# Minibinder swaps against 5-formyltetrahydrofolate cyclo-ligase

The target is bacterial 5-formyltetrahydrofolate cyclo-ligase. Nothing here is measured; every structure and outcome is predicted.

Target sequence: MLNANMEIEKQKSSLRKIILALRRAQSFRDIGKKSGDIRRKLFTFVPFCQAETILFYLAMKDEVQTEKMIEESLQKGKRVVVPFIDWQRKEILPSEIKDLTKDIEIGVFKIPQPKNNSYSPFSPVNIDMVIVPGVVFDRKGNRLGFGGGFYDRFLGKLSDRTKLVALAFELQLVDNVSSQSHDIAVDYLITERGIINCKNHE

Starting design, 82 residues: DEEEEELLIEMEELYEKYQYVKERQKDYEEIVEELPSMGYSPKKQEKIKKAMRKNLKKLTEDVEEDAEEVKKKAKKYLKKKR

Modelled complex:
């Protein structure tokens, strides 16, 4: 039992390292192009079109870019919520924003986050859809994050009605991600190739 | 001078892009060193290395194209100042 668990964690760590390295090595032009393709698919995705309140992660340079998605969502009258990081408690605190340029700053580690004086707490149970980041995904919606458990803890606070949508590059997809019974899988996965319904995937 | 300030910002951004490329080269070197101990077949290891090299080549080319654009803007600005 203990040896099997250690081996599973080593495999997850190695896979995370390889996929993250591949994602980071992509050209900025390719990231931009693929992010644009993903944005166009998201904005034609009916559950997203119908969602009133969306939590978006604030993208690092090598992730699927969300800045234009946030801007367009605000322009269309959606409410946008973003993570505010409580580093001491290792928790995500949802914060509503109204203006991406006025409400967001680049933090100490060059991580985009809400300004402290713009923090506007938002109840997790009132979020209609969460755009979920990750390093590795499978087509059943299982995911590996960065290993800190921030999103794993946050997703457990959501209403059961909240839709979980991952954005990922195709290079982040693998055949199978080892999951435990308490792990929360995403409902949909959108890549530059298309939209995957993870609950109905065969 | 607003044009000068924009050029300096672009030059700093370019420097940061070169630093990013340098860090990604270090990532590749680390993966090459560690891959044999990760339990992948030799064929899978070569596939991963090839994918990384392909991405790094494109990343470097993108940054070099940006550098040429910044160089052209700098030459143009300096001609105006004369």
């Amino acid at each position: 039992m203990l040896n099997a668990n250690m081996e599973i964690e080593k495999q997850k760590s190695s896979l995370r390292k390889i996929i993250l390295a591949l994602r980071r090595a992509q050209s900025f032009r390719d990231i931009g192009k693929k992010s644009g393709d993903i944005r166009r698919k998201l904005f034609t995705f009916v559950p997203f079109c119908q969602a009133e309140t969306i939590l978006f992660y604030l993208a690092m340079k090598d992730e699927v870019q969300t800045e234009k998605m946030i801007e367009e969502s605000l322009q269309k009258g959606k409410r946008v919520v973003v993570p505010f990081i409580d580093w001491q408690r290792k928790e995500i605190l949802p914060s509503e924003i109204k203006d991406l340029t006025k409400d967001i700053e680049i933090g100490v580690f060059k991580i985009p986050q809400p300004k402290n004086n713009s923090y506007s707490p938002f109840s997790p149970v009132n979020i209609d859809m969460v755009i979920v980041p990750g390093v590795v995904f499978d087509r059943k919606g299982n995911r590996l994050g960065f290993g800190g458990g921030f999103y794993d803890r946050f997703l457990g606070k959501l209403s059961d009605r909240t839709k979980l949508v991952a954005l990922a590059f195709e290079l982040q997809l693998v055949d199978n991600v080892s999951s435990q019974s308490h792990d929360i899988a995403v409902d949909y996965l959108i890549t530059e190739r298309g939209i995957i319904n993870c609950k109905n995937h065969e | 001078d607003e044009e000068e300030e924009e050029l300096l910002i672009e030059m700093e951004e370019l420097y940061e892009k070169y630093q990013y490329v340098k860090e990604r080269q270090k990532d590749y070197e680390e993966i090459v060193e560690e891959l044999p101990s990760m339990g992948y077949s030799p064929k899978k290891q070569e596939k991963i290395k090839k994918a990384m090299r392909k991405n790094l080549k494109k990343l470097t080319e993108d940054v070099e194209e940006d550098a040429e654009e910044v160089k052209k803007k700098a030459k143009k600005y300096l001609k105006k100042k004369r």

Two binder helices lie against a mostly helical stretch of the target. At one end, binder Ile31, Met38, Tyr40 and Ile48 surround target Ile18. At the other, binder Lys17, Tyr20, Leu59 and Val63 gather around target Phe28. Salt bridges flank both clusters. Below, residues belong to the binder unless marked as the target's, and the baseline is the best design so far.

## Mutant 1

Isoleucine goes in place of Leu56, which rests against target Ala25. If tested, it should come out behind the baseline. Ile56 only grazes that alanine, and Asn55 loses its hydrogen bond to the backbone of target Leu22. Branching nearer the backbone may fit poorly here.

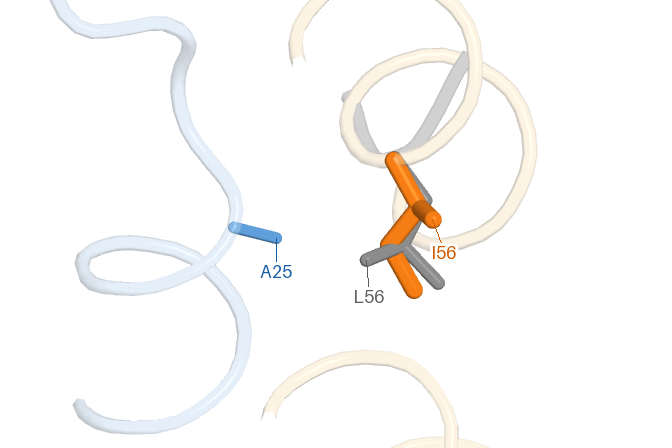
Isoleucine in place of Leu56 beside target Ala25, with the old side chain gray, the new one orange and the target blue. Here and below, any dashes link polar atoms that lie close in one sampled model; the text follows the consensus of the predictions, so the two can differ.

## Mutant 2

Leucine goes in place of Glu30, which forms a salt bridge with target Lys17. In the model, this hurts binding badly. Leu30 touches the lysine but cannot pair with its charge. The binder shifts and its Lys17 and Tyr20 leave target Phe28, so the damage probably extends beyond the bridge.

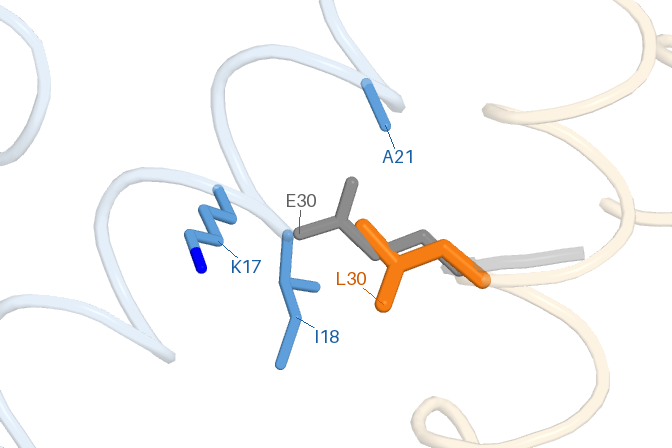
Leucine in place of Glu30 near target Lys17, Ile18 and Ala21, with the old binder overlaid on the new pose.

## Mutant 3

Glutamate goes in place of Asp27, which grazes target Arg24, and valine in place of Ile31, which contacts target Lys17, Ile18 and Ala21. The mutant is predicted to bind far less strongly than the baseline. Glu27 reaches target Ala21 and bridges to target Arg24, but Val31 keeps only target Ile18. The binder shifts, losing some packing around target Phe28. This mutant alone cannot assign blame.

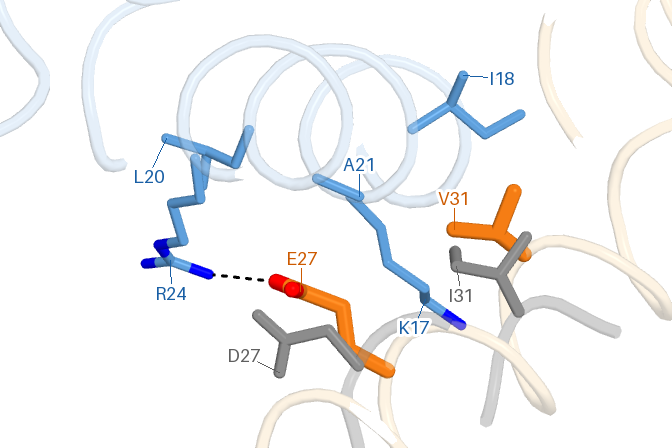
Glutamate in place of Asp27 and valine in place of Ile31, near target Lys17, Ile18, Ala21 and Arg24.

## Mutant 4

Valine alone goes in place of Ile31, which spans target Lys17, Ile18 and Ala21. Predicted affinity: much worse. Val31 again holds only target Ile18, from which Tyr40 and Ile48 detach. The shorter side chain apparently underfills this cluster, which could also explain mutant 3.

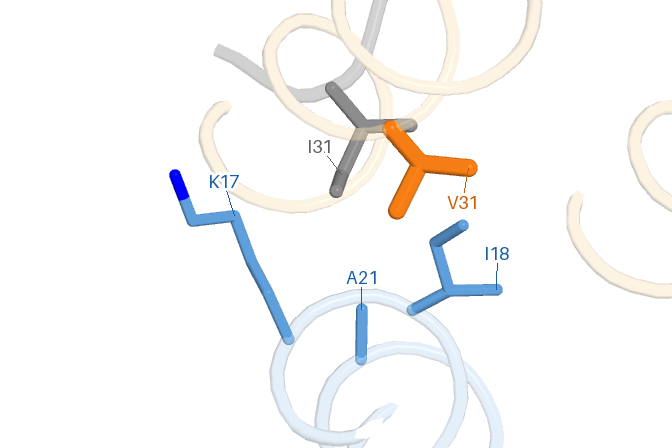
Valine in place of Ile31, with target Lys17, Ile18 and Ala21.

## Mutant 5

Proline goes in place of Asp62, which hydrogen-bonds to target Ser27 and engages both the backbone and charge of target Arg29. The thing to know is that this greatly weakens the modelled interaction. No reliable bound arrangement emerges. Proline removes the carboxylate and tends to break helices; either could be responsible.

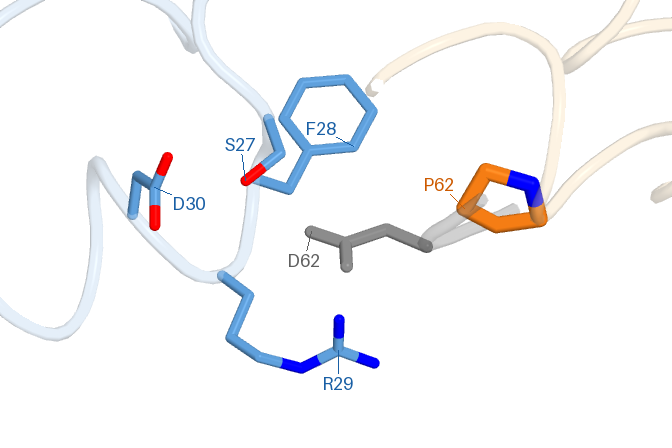
Proline in place of Asp62, with target Ser27, Phe28, Arg29 and Asp30.

## Mutant 6

Alanine goes in place of Leu14, which has no lasting target contact, and glutamate in place of Asp27, which brushes target Arg24. In a test, the pair should finish ahead of the baseline, so both swaps carry forward. Ala14 stays out of the interface, while the longer Glu27 meets target Ala21 and pairs with target Arg24. Binder Arg24 now also lies close to that positive charge. The added reach may help, but neither swap is isolated.

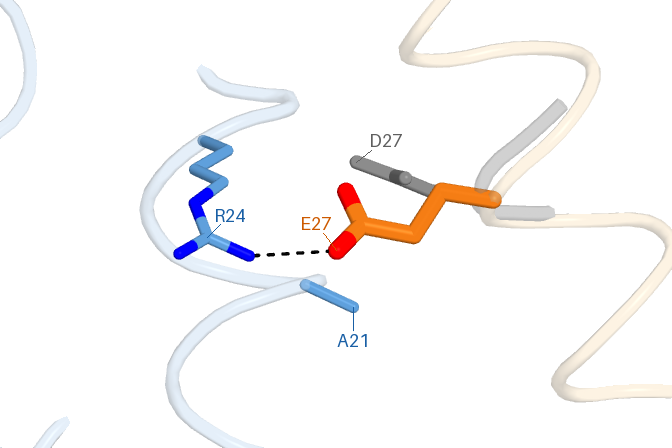
Glutamate in place of Asp27, with target Ala21 and Arg24.

## Mutant 7

Lysine goes in place of Gln19 and glycine in place of Ala67; neither original residue steadily touches the target. By computation, the pair neither helps nor hurts binding appreciably, and the baseline stays. The new residues also lack steady contacts, which probably explains the tolerance.

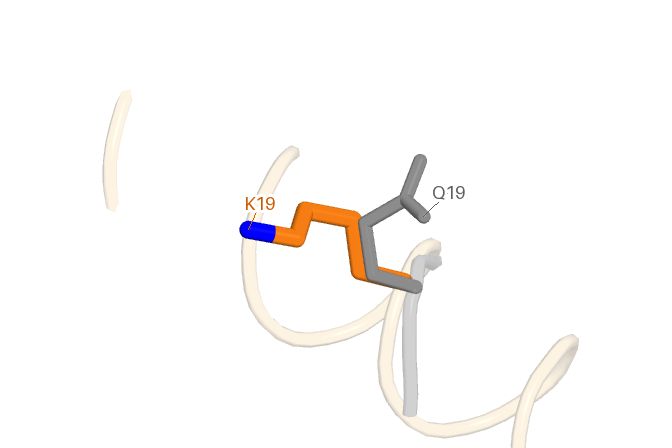
Lysine in place of Gln19, with no target residue near enough to draw.

## Mutant 8

Glutamine goes in place of Ile31, which lies against target Lys17, Ile18 and Ala21. This mutant is expected to bind much more weakly than the baseline. Gln31 misses target Ala21, Glu34 loses its bridge to target Lys17, Tyr40 leaves target Ile18, and the Asn55 hydrogen bond disappears. A polar amide seems ill suited to this hydrophobic cluster.

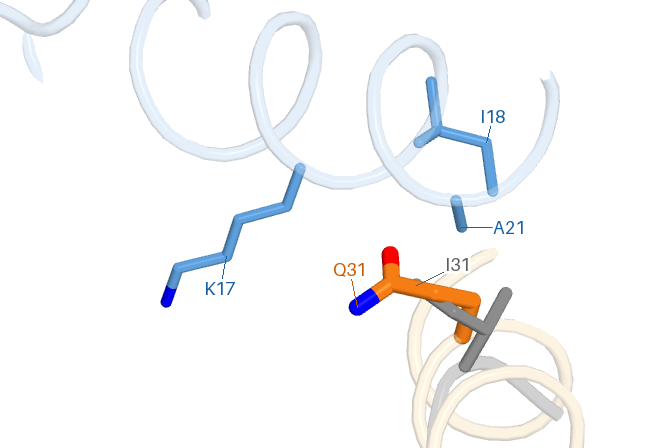
Glutamine in place of Ile31, with target Lys17, Ile18 and Ala21.

## Mutant 9

Phenylalanine goes in place of Leu59, which covers target Ala25 through Phe28. Computed affinity: roughly maintained, with no change of baseline. The ring keeps these neighbours except target Ala25, while Tyr20 and Asn55 lose their hydrogen bonds to the target backbone. Binder Arg24 no longer crowds the charge of target Arg24, perhaps offsetting those losses.

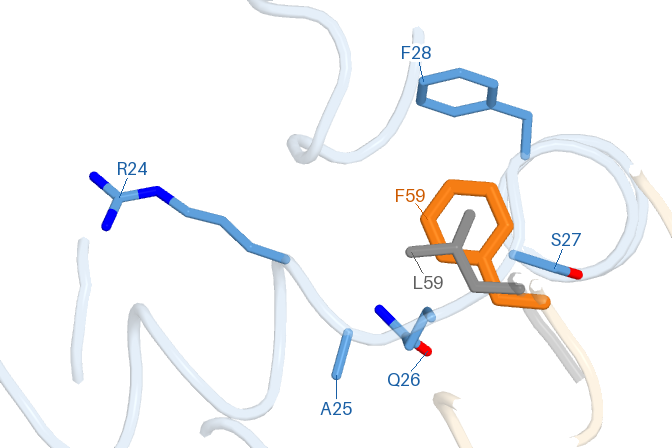
Phenylalanine in place of Leu59, with target Arg24 through Phe28.

## Mutant 10

Aspartate returns in place of Glu27, which touches target Ala21 and bridges to target Arg24. The main point is that the predicted interaction hardly changes, and Glu27 stays. Asp27 only skims both partners and Asp62 loses packing against target Ser27, but Glu30 regains a bridge to target Lys17. One bridge may compensate for the other, and the gain in mutant 6 cannot simply be credited to Glu27.

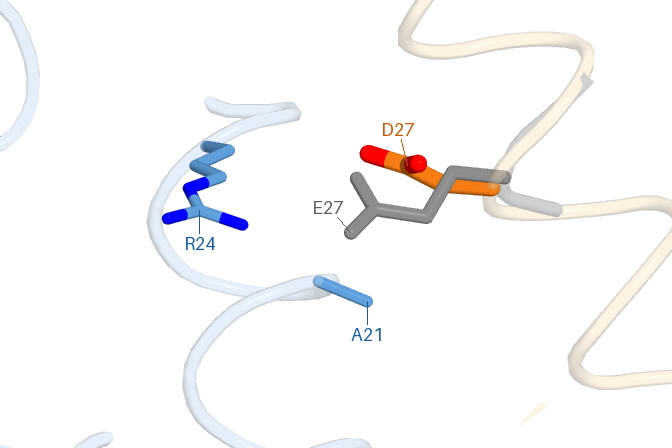
Aspartate in place of Glu27, with target Ala21 and Arg24.

## Mutant 11

Phenylalanine goes in place of Tyr20, which leans on target Phe28 and hydrogen-bonds to the backbone of target Arg24. If tested, it should fall far behind the baseline. The binder can no longer be placed with confidence. Only a hydroxyl is removed, suggesting that it matters, although mutant 9 tolerates losing the same bond.

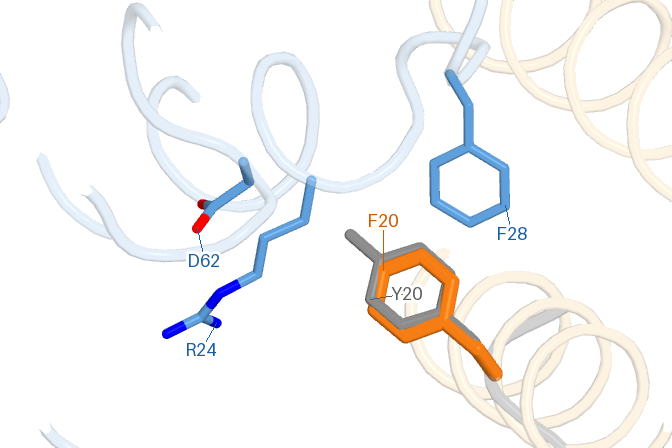
Phenylalanine in place of Tyr20, with target Arg24, Phe28 and Asp62.

## Mutant 12

Tyrosine goes in place of Leu59, which sits along target Ala25 through Phe28. On evaluation, the swap sharply hurts predicted binding. Tyr59 touches the same residues as Phe59 did, and the same hydrogen bonds vanish. Its hydroxyl may be hard to accommodate, or lingering repulsion between binder and target Arg24 may count; the contacts do not settle this.

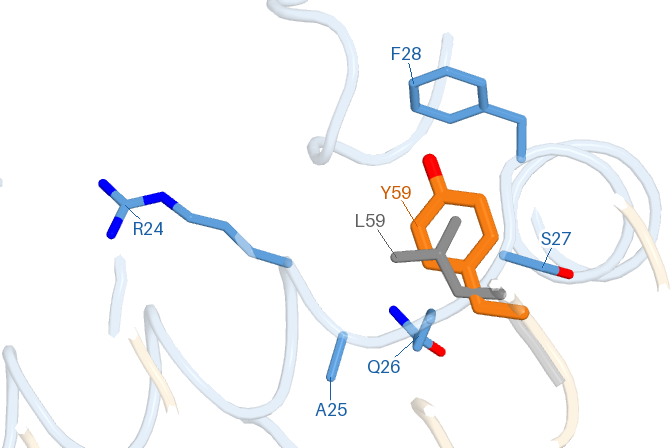
Tyrosine in place of Leu59, with target Arg24 through Phe28.

## Mutant 13

Aspartate goes in place of Glu16, which lacks steady target contact, and alanine in place of Arg24, which lies against target Arg24 despite their like charges. The mutant binds less strongly than the baseline in the model. Asp16 remains outside the interface, Ala24 scarcely reaches the arginine, and the Asn55 hydrogen bond and Asp62 packing against target Ser27 are lost. Lost packing may outweigh relief from repulsion, though aspartate could also destabilize the helix.

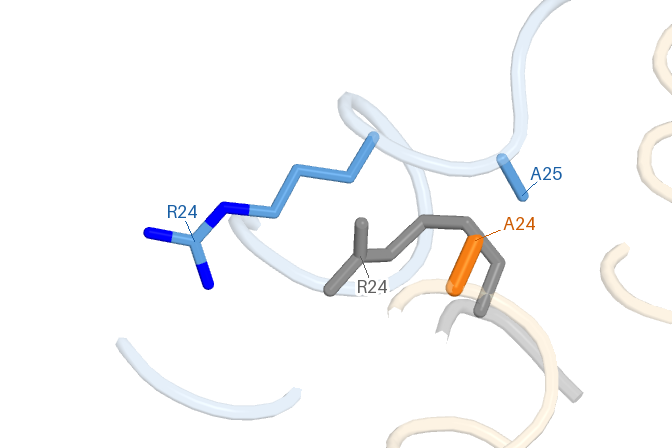
Alanine in place of binder Arg24, with target Arg24 and Ala25.

## Mutant 14

Asparagine goes in place of Glu27, the partner of target Ala21 and Arg24, and isoleucine in place of Leu56, which touches target Ala25. Expected affinity: greatly reduced. The complex is too uncertain for contacts to be read. Ile56 is already unfavorable in mutant 1, and removing the charge at position 27 may compound that.

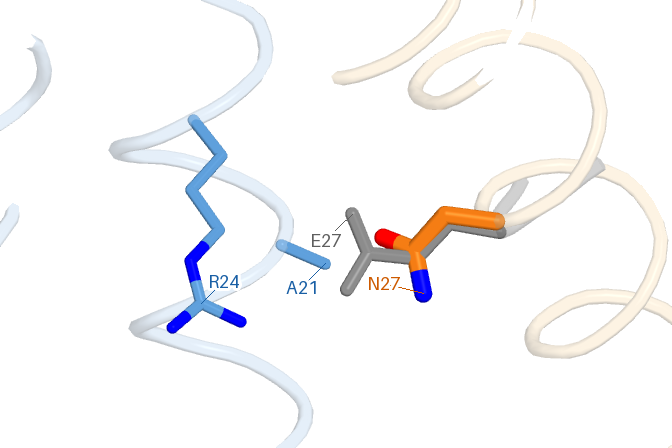
Asparagine in place of Glu27, with target Ala21 and Arg24.

## Mutant 15

Arginine goes in place of binder Lys17, which rests on target Phe28. The upshot is an essentially unchanged modelled interaction, and the baseline stands. Arg17 touches the same ring, so either long, basic side chain seems adequate.

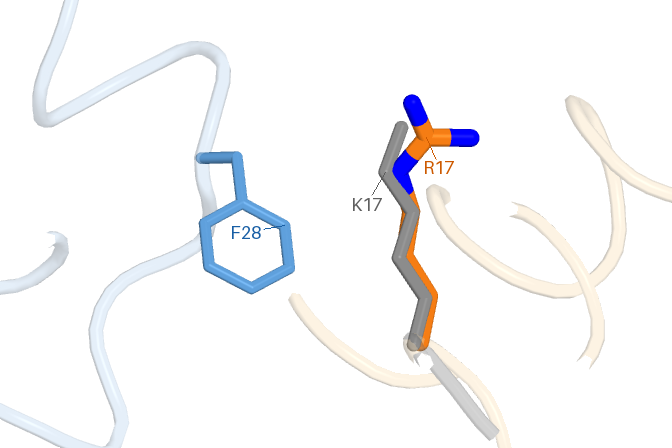
Arginine in place of binder Lys17, with target Phe28.

## Mutant 16

Isoleucine goes in place of Met52, which contacts target Ala21 and Leu22. Put to a test, it should beat the baseline, and it carries forward. Ile52 retains only target Leu22, so the contacts do not explain the gain. A less flexible hydrophobic side chain may cost less to hold in position.

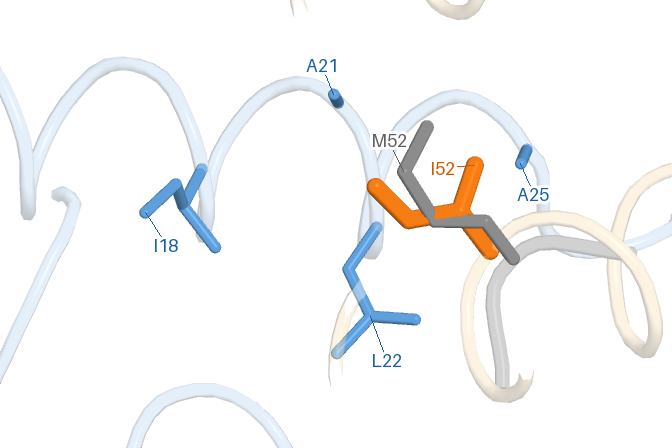
Isoleucine in place of Met52, with target Ile18, Ala21, Leu22 and Ala25.

## Mutant 17

Tryptophan goes in place of Met38, which touches target Ser14 and Ile18, and threonine in place of Ile52, which meets target Leu22. Together they severely hurt computed binding. Trp38 adds target Leu15, and Thr52 keeps target Leu22. The ring may be too bulky or threonine too polar, but their effects cannot be separated.

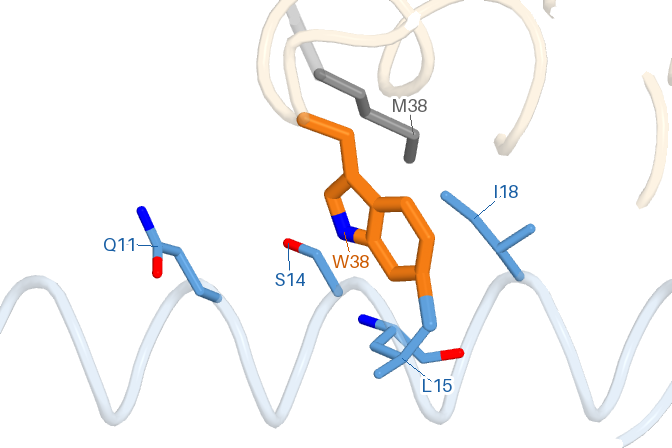
Tryptophan in place of Met38 near target Gln11, Ser14, Leu15 and Ile18, with the old binder overlaid on the new pose.

## Mutant 18

Leucine goes in place of binder Arg24, which adjoins target Arg24, and isoleucine in place of Lys58, which bridges to target Asp30. The mutant is predicted to bind far more weakly than the baseline. No dependable binding geometry results. Isoleucine cannot form that bridge, which may contribute, but neither swap is tested alone.

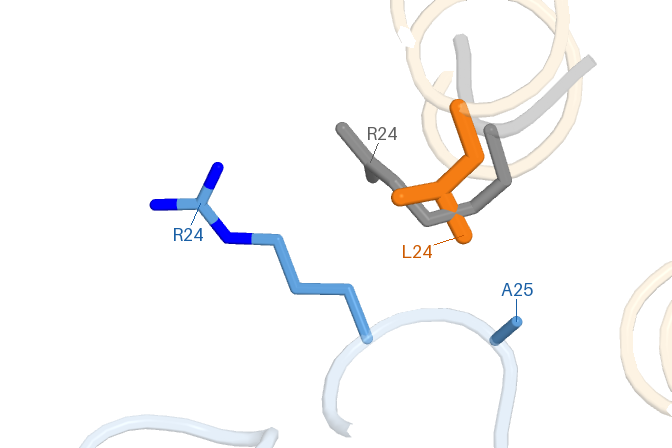
Leucine in place of binder Arg24, with target Arg24 and Ala25.

## The final design

The best design overall is mutant 16, predicted to bind better than the start. It carries alanine in place of Leu14, glutamate in place of Asp27 and isoleucine in place of Met52.

Final sequence: DEEEEELLIEMEEAYEKYQYVKERQKEYEEIVEELPSMGYSPKKQEKIKKAIRKNLKKLTEDVEEDAEEVKKKAKKYLKKKR

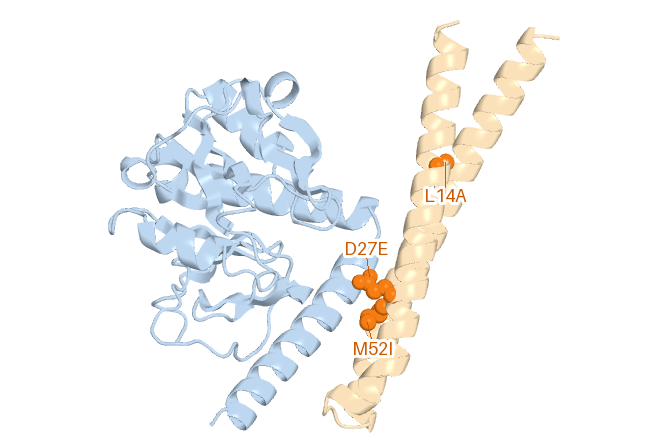
The final complex, with the target pale blue, the binder pale orange and side chains that differ from the start as orange spheres.

## What this target wants

The predictions favor closely fitted hydrophobic side chains along the target helix: isoleucine at binder position 31 against target Ile18 and Ala21, isoleucine at 52 against target Leu22, and leucine at 56 against target Ala25. Around target Phe28, they favor tyrosine at 20 and accept lysine or arginine at 17 and leucine or phenylalanine at 59.

Among charged positions, they favor keeping Asp62 opposite target Ser27 and Arg29, Glu30 near target Lys17 even though its bridge comes and goes, and either acid at 27. Keeping binder Arg24, Met38 and Lys58 looks prudent, though that evidence comes only from paired swaps.

The swaps they most clearly advise against are valine or glutamine at 31, phenylalanine at 20, leucine at 30, tyrosine at 59 and proline at 62, with a smaller penalty for isoleucine at 56.